Researcher: Which surface of the target, a protein of the polyketide cyclase / dehydrase and lipid transport family, does this minibinder cover? These are the sequences.

Target: MDSKVGGGDAEGAERAYGRGMPTYTAKRPLDGDADEYFDYVSDPENLPAYFPRMTEAHELPDGKVETTAHVDADHDGTDETVTSEANFDVDHAAREVRWSAPGPHDYHGALRLTDDGVELTIHTTQEFDGMQQALDGSLQKIAENLREKA

Starting binder: NIDDIDFKNDDEFLEDFMRQLSKLFSDVMKQEEDADKLIAKFIKKEEKILKKYLKKAKSPKLRKKLKKIAKEDHAQFMFFMMMLDPDDQNQ

In silico complex, binder last:
Amino acid sequence: MDSKVGGGDAEGAERAYGRGMPTYTAKRPLDGDADEYFDYVSDPENLPAYFPRMTEAHELPDGKVETTAHVDADHDGTDETVTSEANFDVDHAAREVRWSAPGPHDYHGALRLTDDGVELTIHTTQEFDGMQQALDGSLQKIAENLREKA
Amino acid sequence: NIDDIDFKNDDEFLEDFMRQLSKLFSDVMKQEEDADKLIAKFIKKEEKILKKYLKKAKSPKLRKKLKKIAKEDHAQFMFFMMMLDPDDQNQ
């Protein structure tokens, strides 16, 4: 096992993917200026523009972001505010944005500019049939937002 | 049922708690309900699970770990749900 697995000695042990280690990846060709794209996605205050349930996002010290959603679960027209905190790391050399939070679902994600375009990846221990569509939708929204700014 | 289980150590206890949170996440995401209702249901049920484990926790250190994990679970669920398109979720 250890002698043939890559970096983490995990490949053989990870053959149970889909049971506890799913990775979802969406890709989209990059239309337009890569520097403009990266500047847009590297600013955490832009998150609400392409994560539609997120109503606010504010950068915090130490590479964190506070995010807010409004929830009207009792349908009385009065929203409850739900806030969350996550790590938000920008790697300018790799042209990659990463976010993560410790927890039982091992949730973390990354958006990376590559020679082939834009790649959005979510890693989580949870399976969800609609995750691919959600990732595709997020990439489409970013592209639409940037075209409208142009 | 947590009331019927005698855990060997804190790690096994925490692993069971995390499994219950993961099951909750999966169960909620299978339901065909609007996102606001899914979020509210998750928060309410997560609190109930947390209370059960806090009641059985034997030390302040273990109770602190439970609360931290629950906060992290909440944050992870919300980031997941924030990616969903709310086309007709407002009423």

Modeller: It covers several strands, their surrounding loops and part of a helix. Binder helix 3 lies across the strands, helix 1 meets the target loops bearing His105 and Phe128, and helix 2 reaches target Arg53 and Val71. All the structures are computed, and each substitution's effect is inferred from a predicted interface rather than measured. Each round is compared with the parent, the best design so far.

Researcher: What happens with A75N, F79Q and M82L together in helix 3?

Modeller: Predicted affinity increases greatly, and this becomes the parent. Binder Ala75 rests on target Ser84, and Asn75 adds a hydrogen bond to the backbone of neighbouring Glu85. Gln79 gives up the phenylalanine's contact with target Met54, stays against Tyr107 and hydrogen-bonds to Thr67 and Ser84. Leu82 keeps target Arg53 and Met54 but loses the methionine's reach to the strand from Thr67 to Ala69. Amides plausibly suit this hydroxyl-bearing patch, though no single substitution can take the credit.

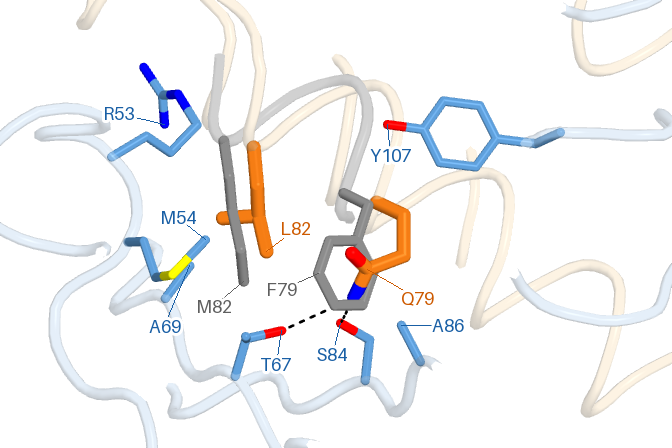
M82L and F79Q near target Arg53, Met54, Thr67, Ser84 and Tyr107, with old side chains gray, new ones orange and target residues blue. Throughout, dashed lines are the polar contacts of just the one model drawn; only those that persist from model to model count as bonds in the text.

Researcher: What about L82Q at one of those positions?

Modeller: Predicted affinity is about the same, so leucine stays. Binder Gln82 leaves target Arg53 and hydrogen-bonds to Thr67 and Ser84, while binder Gln79 loses its own bond to Thr67. The glutamines may be competing for one partner.

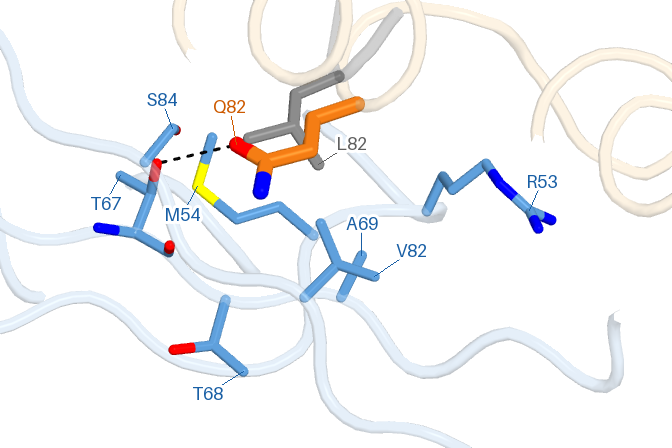
L82Q among target Arg53, Met54, Thr67, Ala69 and Ser84.

Researcher: And K37D, in helix 2?

Modeller: The modelled interaction holds level, and the parent stands. Binder Lys37 lies against target Ala73, whereas Asp37 hydrogen-bonds to target His75. Binder Asp34 loses its bond to that histidine, so one aspartate seems merely to replace another.

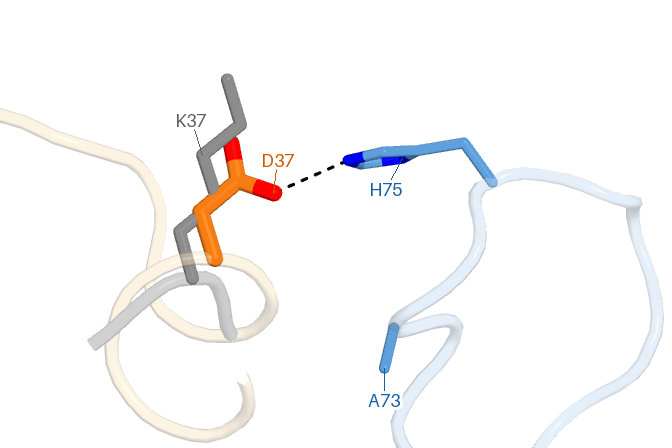
K37D beside target Ala73 and His75.

Researcher: What does P86D do in the loop after helix 3?

Modeller: It leaves predicted affinity essentially unchanged and is not kept. Binder Pro86 sits against target Pro52, while Asp86 forms a salt bridge with target Arg53. Charge pairs near solvent often gain little, since both partners must shed water.

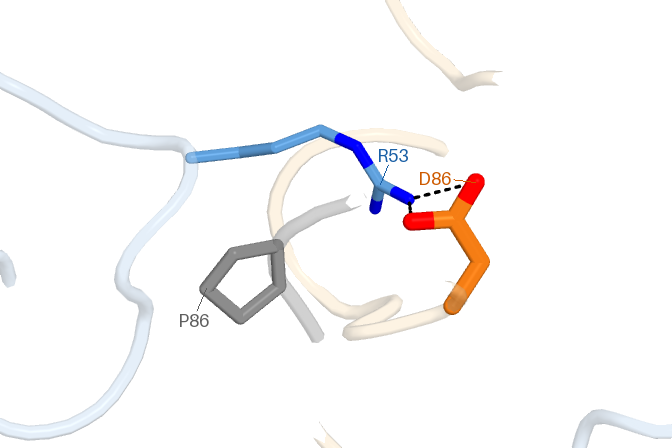
P86D near target Arg53, with the old binder overlaid on the new pose.

Researcher: How do L82K and L84M fare together?

Modeller: Predicted affinity decreases, and both are dropped. Binder Lys82 hydrogen-bonds to target Thr67 and Ser84 but gives up the leucine's contact with Arg53. Binder Leu84 nestles against target Phe128 and Met131, whereas Met84 only grazes Pro52 and Arg53. Either a partly buried positive charge or the lost hydrophobic contact could be responsible.

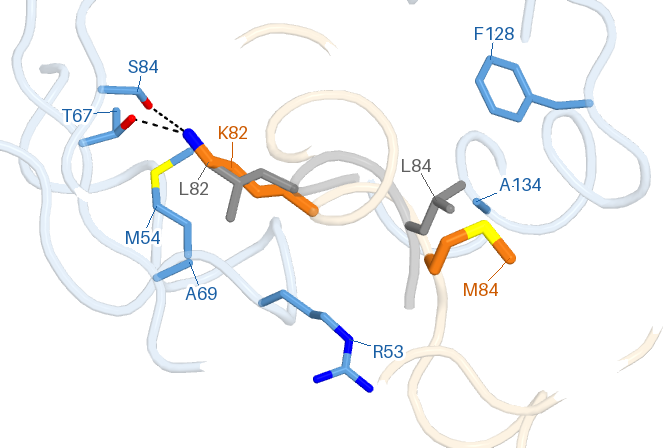
L82K and L84M with target Arg53, Met54, Thr67, Ser84 and Phe128.

Researcher: What follows from Q79R, in helix 3?

Modeller: The modelled interaction gets weaker, so glutamine remains. Binder Arg79 still meets target Ala86 and Tyr107 and bonds to Thr67, but the hydrogen bond to Ser84 is gone. A neutral amide can both donate and accept, which probably fits these hydroxyls better than a long, charged donor.

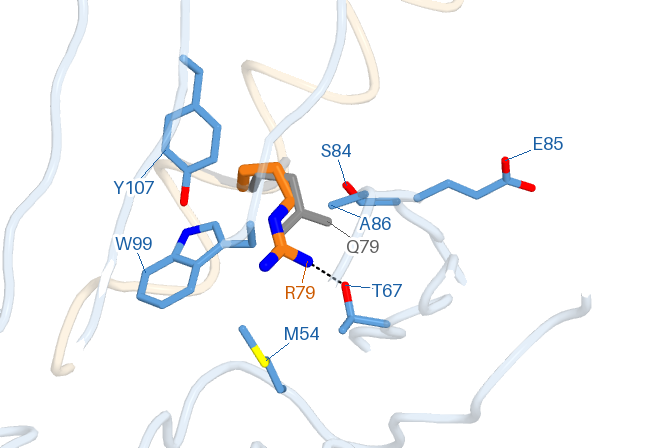
Q79R among target Thr67, Ser84, Ala86 and Tyr107.

Researcher: What of D34E and L84I, both in binder loops?

Modeller: There is no real change in predicted affinity, and neither carries forward. Binder Glu34 bonds to target His75 just as the aspartate does. Binder Ile84 keeps target Phe128 and exchanges Met131 for Ala134. Both preserve the original chemistry, which may explain the tolerance.

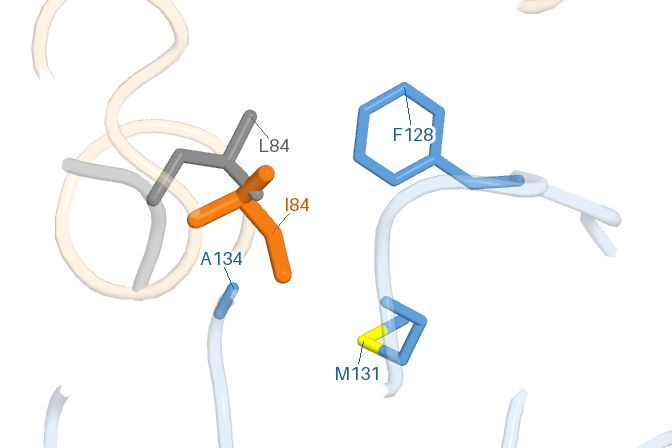
L84I beside target Phe128, Met131 and Ala134.

Researcher: In helix 1, what does F25I do?

Modeller: Predicted affinity is higher, making this the parent. Binder Ile25 retains the phenylalanine's contacts with target His105 and Gln126 and adds Phe128. Binder Ser22 gains a hydrogen bond to target Gln126, and binder Phe80 now meets His105 and Gln126. A smaller side chain may let these target loops settle closer, outweighing the hydrogen bonds lost from binder His74 and Gln79.

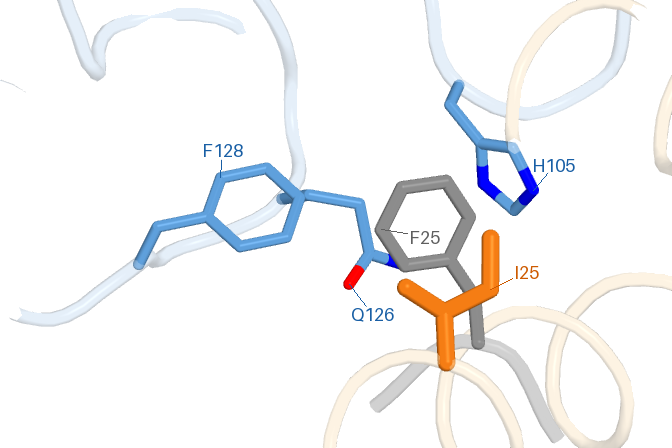
F25I against target His105, Gln126 and Phe128.

Researcher: And F80L with M83F, near the end of helix 3?

Modeller: The modelled interaction gets stronger, and both join the parent. Binder Met83 touches target Phe51, Tyr107 and Ile122; Phe83 keeps these and also reaches Met54, Trp99 and Met131. Binder Leu80 holds on to target Tyr107, Thr124 and Phe128 while releasing His105 and Gln126, and binder Phe77 and Met81 come against Phe128. The ring at 83 probably fills a hydrophobic pocket more fully, perhaps helped by a smaller neighbour, but their effects cannot be separated.

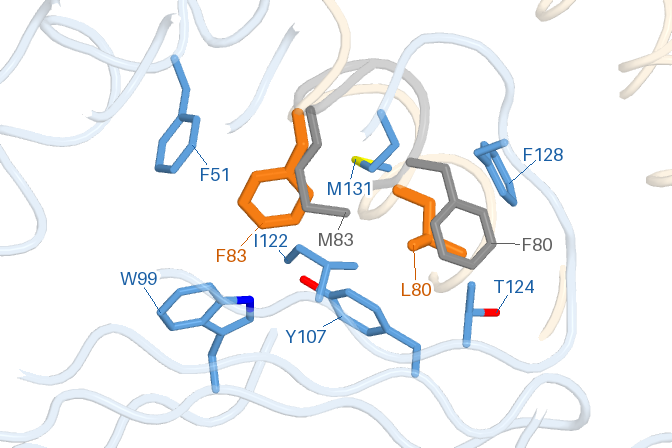
M83F and F80L among target Phe51, Trp99, Tyr107, Ile122, Phe128 and Met131.

Researcher: What comes of K30A, in helix 1?

Modeller: Predicted affinity stays about where it is, as does the parent. Neither lysine nor alanine at binder position 30 makes lasting contact with the target.

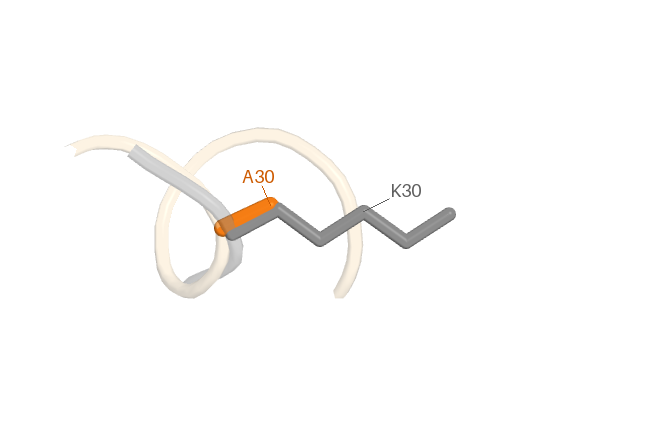
K30A, with no target residue near enough to be drawn.

Researcher: How about E15Q, L80I and L84M at once?

Modeller: Predicted affinity is lower, and all are discarded. Binder position 15 stays off the interface, Ile80 meets the same target residues as leucine, and Met84 keeps target Met131 while adding Gly130. These contacts do not explain the decline. Isoleucine's branching may suit the helix less well, and L84M also appears in an earlier decrease, but neither is isolated.

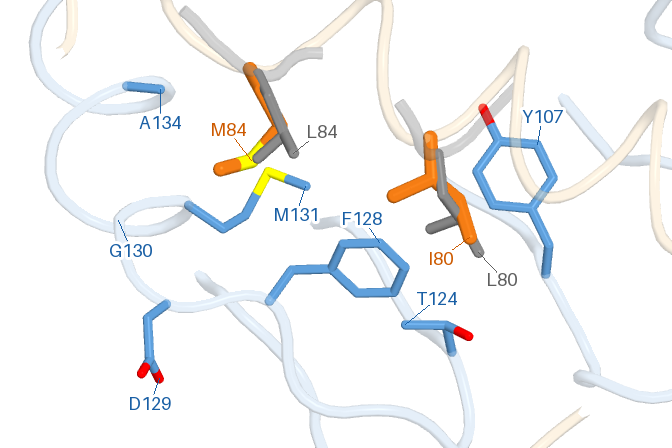
L80I and L84M near target Tyr107, Thr124, Phe128, Gly130 and Met131.

Researcher: Back in helix 3, what does L82Y give?

Modeller: A weaker modelled interaction, so leucine stays. Binder Tyr82 keeps target Arg53 and Met54, loses Ala69, and hydrogen-bonds to Thr67 and the backbone of Thr68. Elsewhere, contacts shift: binder Ser22 loses target Gln126, Asn75 loses its packing on target Ser84, and Phe77 loses target Phe128. The bulky ring may nudge the binder out of place at a cost its hydrogen bonds cannot repay.

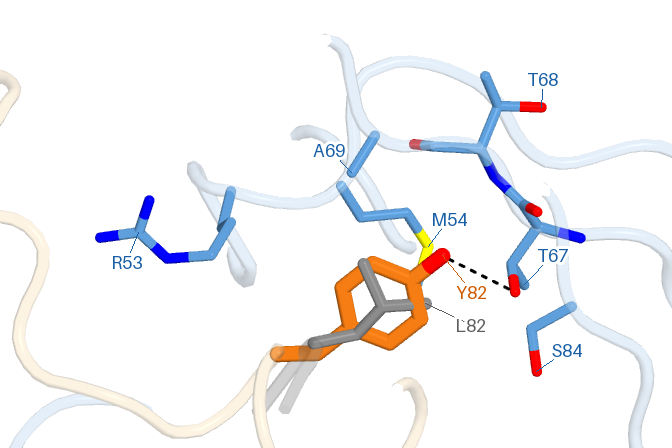
L82Y with target Arg53, Met54, Thr67, Thr68 and Ala69.

Researcher: And E15D, in helix 1?

Modeller: Predicted affinity hardly moves, and the parent is retained. Binder position 15 has no persistent target partner with either acid.

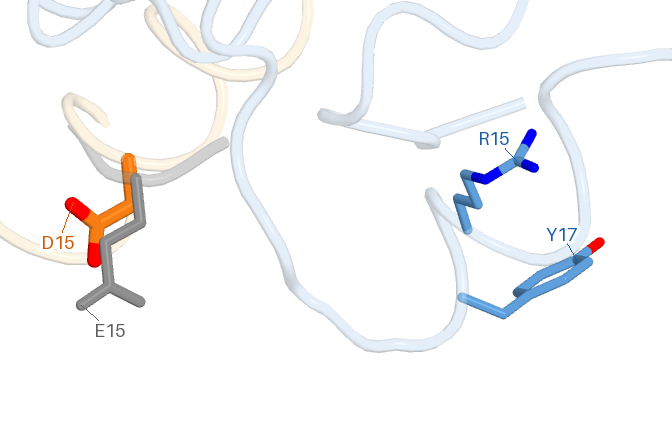
E15D with target Arg15 and Tyr17.

Researcher: What is the effect of D73Y, in helix 3?

Modeller: Predicted affinity decreases sharply, and it is rejected. Binder Asp73 lies against target Pro104 and hydrogen-bonds to His105; Tyr73 keeps only the proline contact. Binder Ile25 also loses target His105 and Phe128, and Gln76 loses its bond to the backbone of target Ala101. The ring seems too large to sit against this loop without disturbing its neighbours.

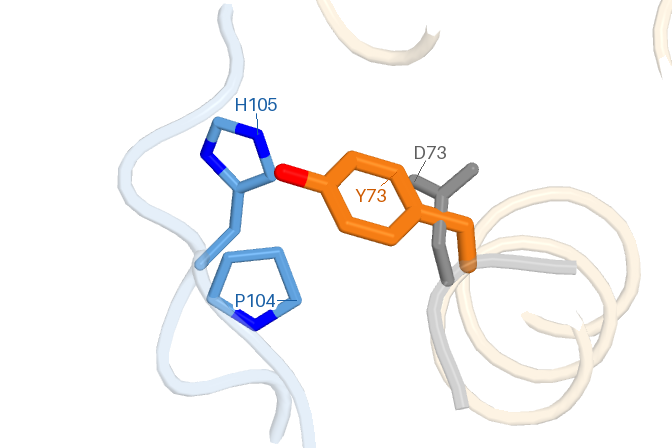
D73Y beside target Pro104 and His105.

Researcher: What about R19K, in helix 1?

Modeller: The modelled interaction is about as strong as before, so arginine remains. Neither side chain at binder position 19 engages the target consistently. Binder Ser22 loses its bond to target Gln126, suggesting that this bond is dispensable.

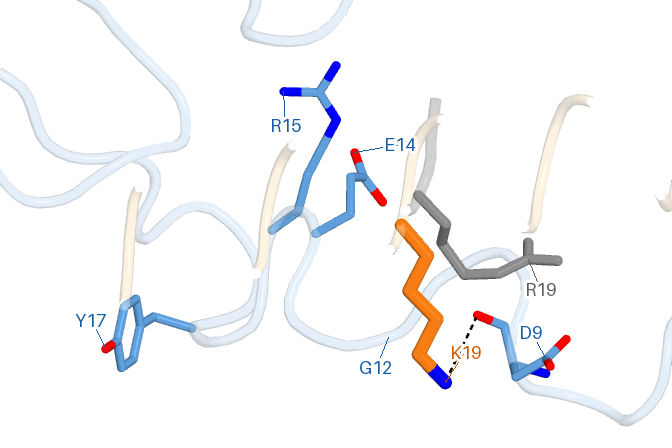
R19K with target Asp9, Glu14, Arg15 and Tyr17.

Researcher: And D73S, in helix 3?

Modeller: Predicted affinity increases, and serine is kept. Like aspartate, binder Ser73 touches target Pro104 and hydrogen-bonds to His105, so the contacts alone do not explain the gain. A small neutral hydroxyl may make that bond with less crowding or a lower cost of shedding water, which also fits the tyrosine result.

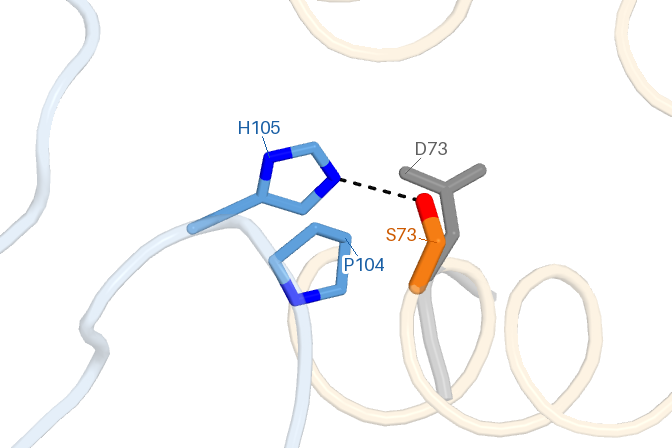
D73S beside target Pro104 and His105.

Researcher: Which design is best overall?

Modeller: The one carrying F25I, D73S, A75N, F79Q, F80L, M82L and M83F. Its interface is confidently modelled, and its predicted affinity is far higher than the starting binder's.

Final binder: NIDDIDFKNDDEFLEDFMRQLSKLISDVMKQEEDADKLIAKFIKKEEKILKKYLKKAKSPKLRKKLKKIAKESHNQFMQLMLFLDPDDQNQ

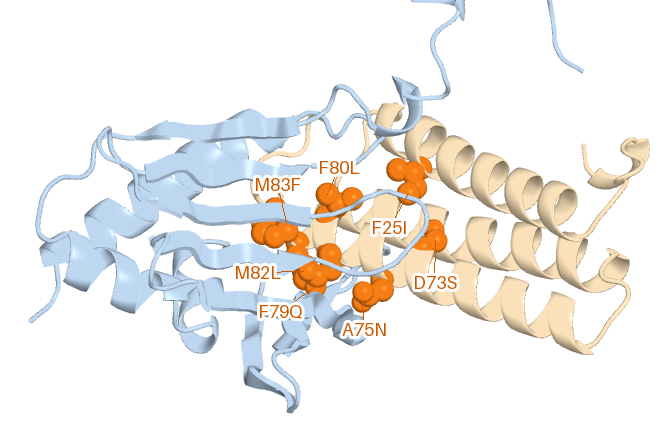
The final complex, with the target pale blue, the binder pale orange and side chains that differ from the start as orange spheres.

Researcher: What does this target want from a binder?

Modeller: The predictions favor a helix 3 with both hydrophobic and neutral polar contacts. Binder Phe83, introduced together with Leu80, occupies the pocket lined by target Phe51, Trp99, Tyr107 and Ile122. Binder Ile25 and Leu80 help cover target Phe128, and Leu84 meets target Met131. Binder position 82 takes leucine or glutamine beside target Met54.

On the polar side, they favor the amides of binder Asn75 and Gln79 along the target strands, and a small hydrogen-bonding residue at 73 against target His105. Binder Gln76, bonding to that loop's backbone, and Asp36, paired with target Arg53, persist from the start but are never varied.

The predictions disfavor tyrosine at binder 73 or 82 and arginine at 79, with less certain warnings against Lys82, Ile80 and Met84. New acids at binder 37 or 86, and the substitutions away from the interface, bring no predicted gain.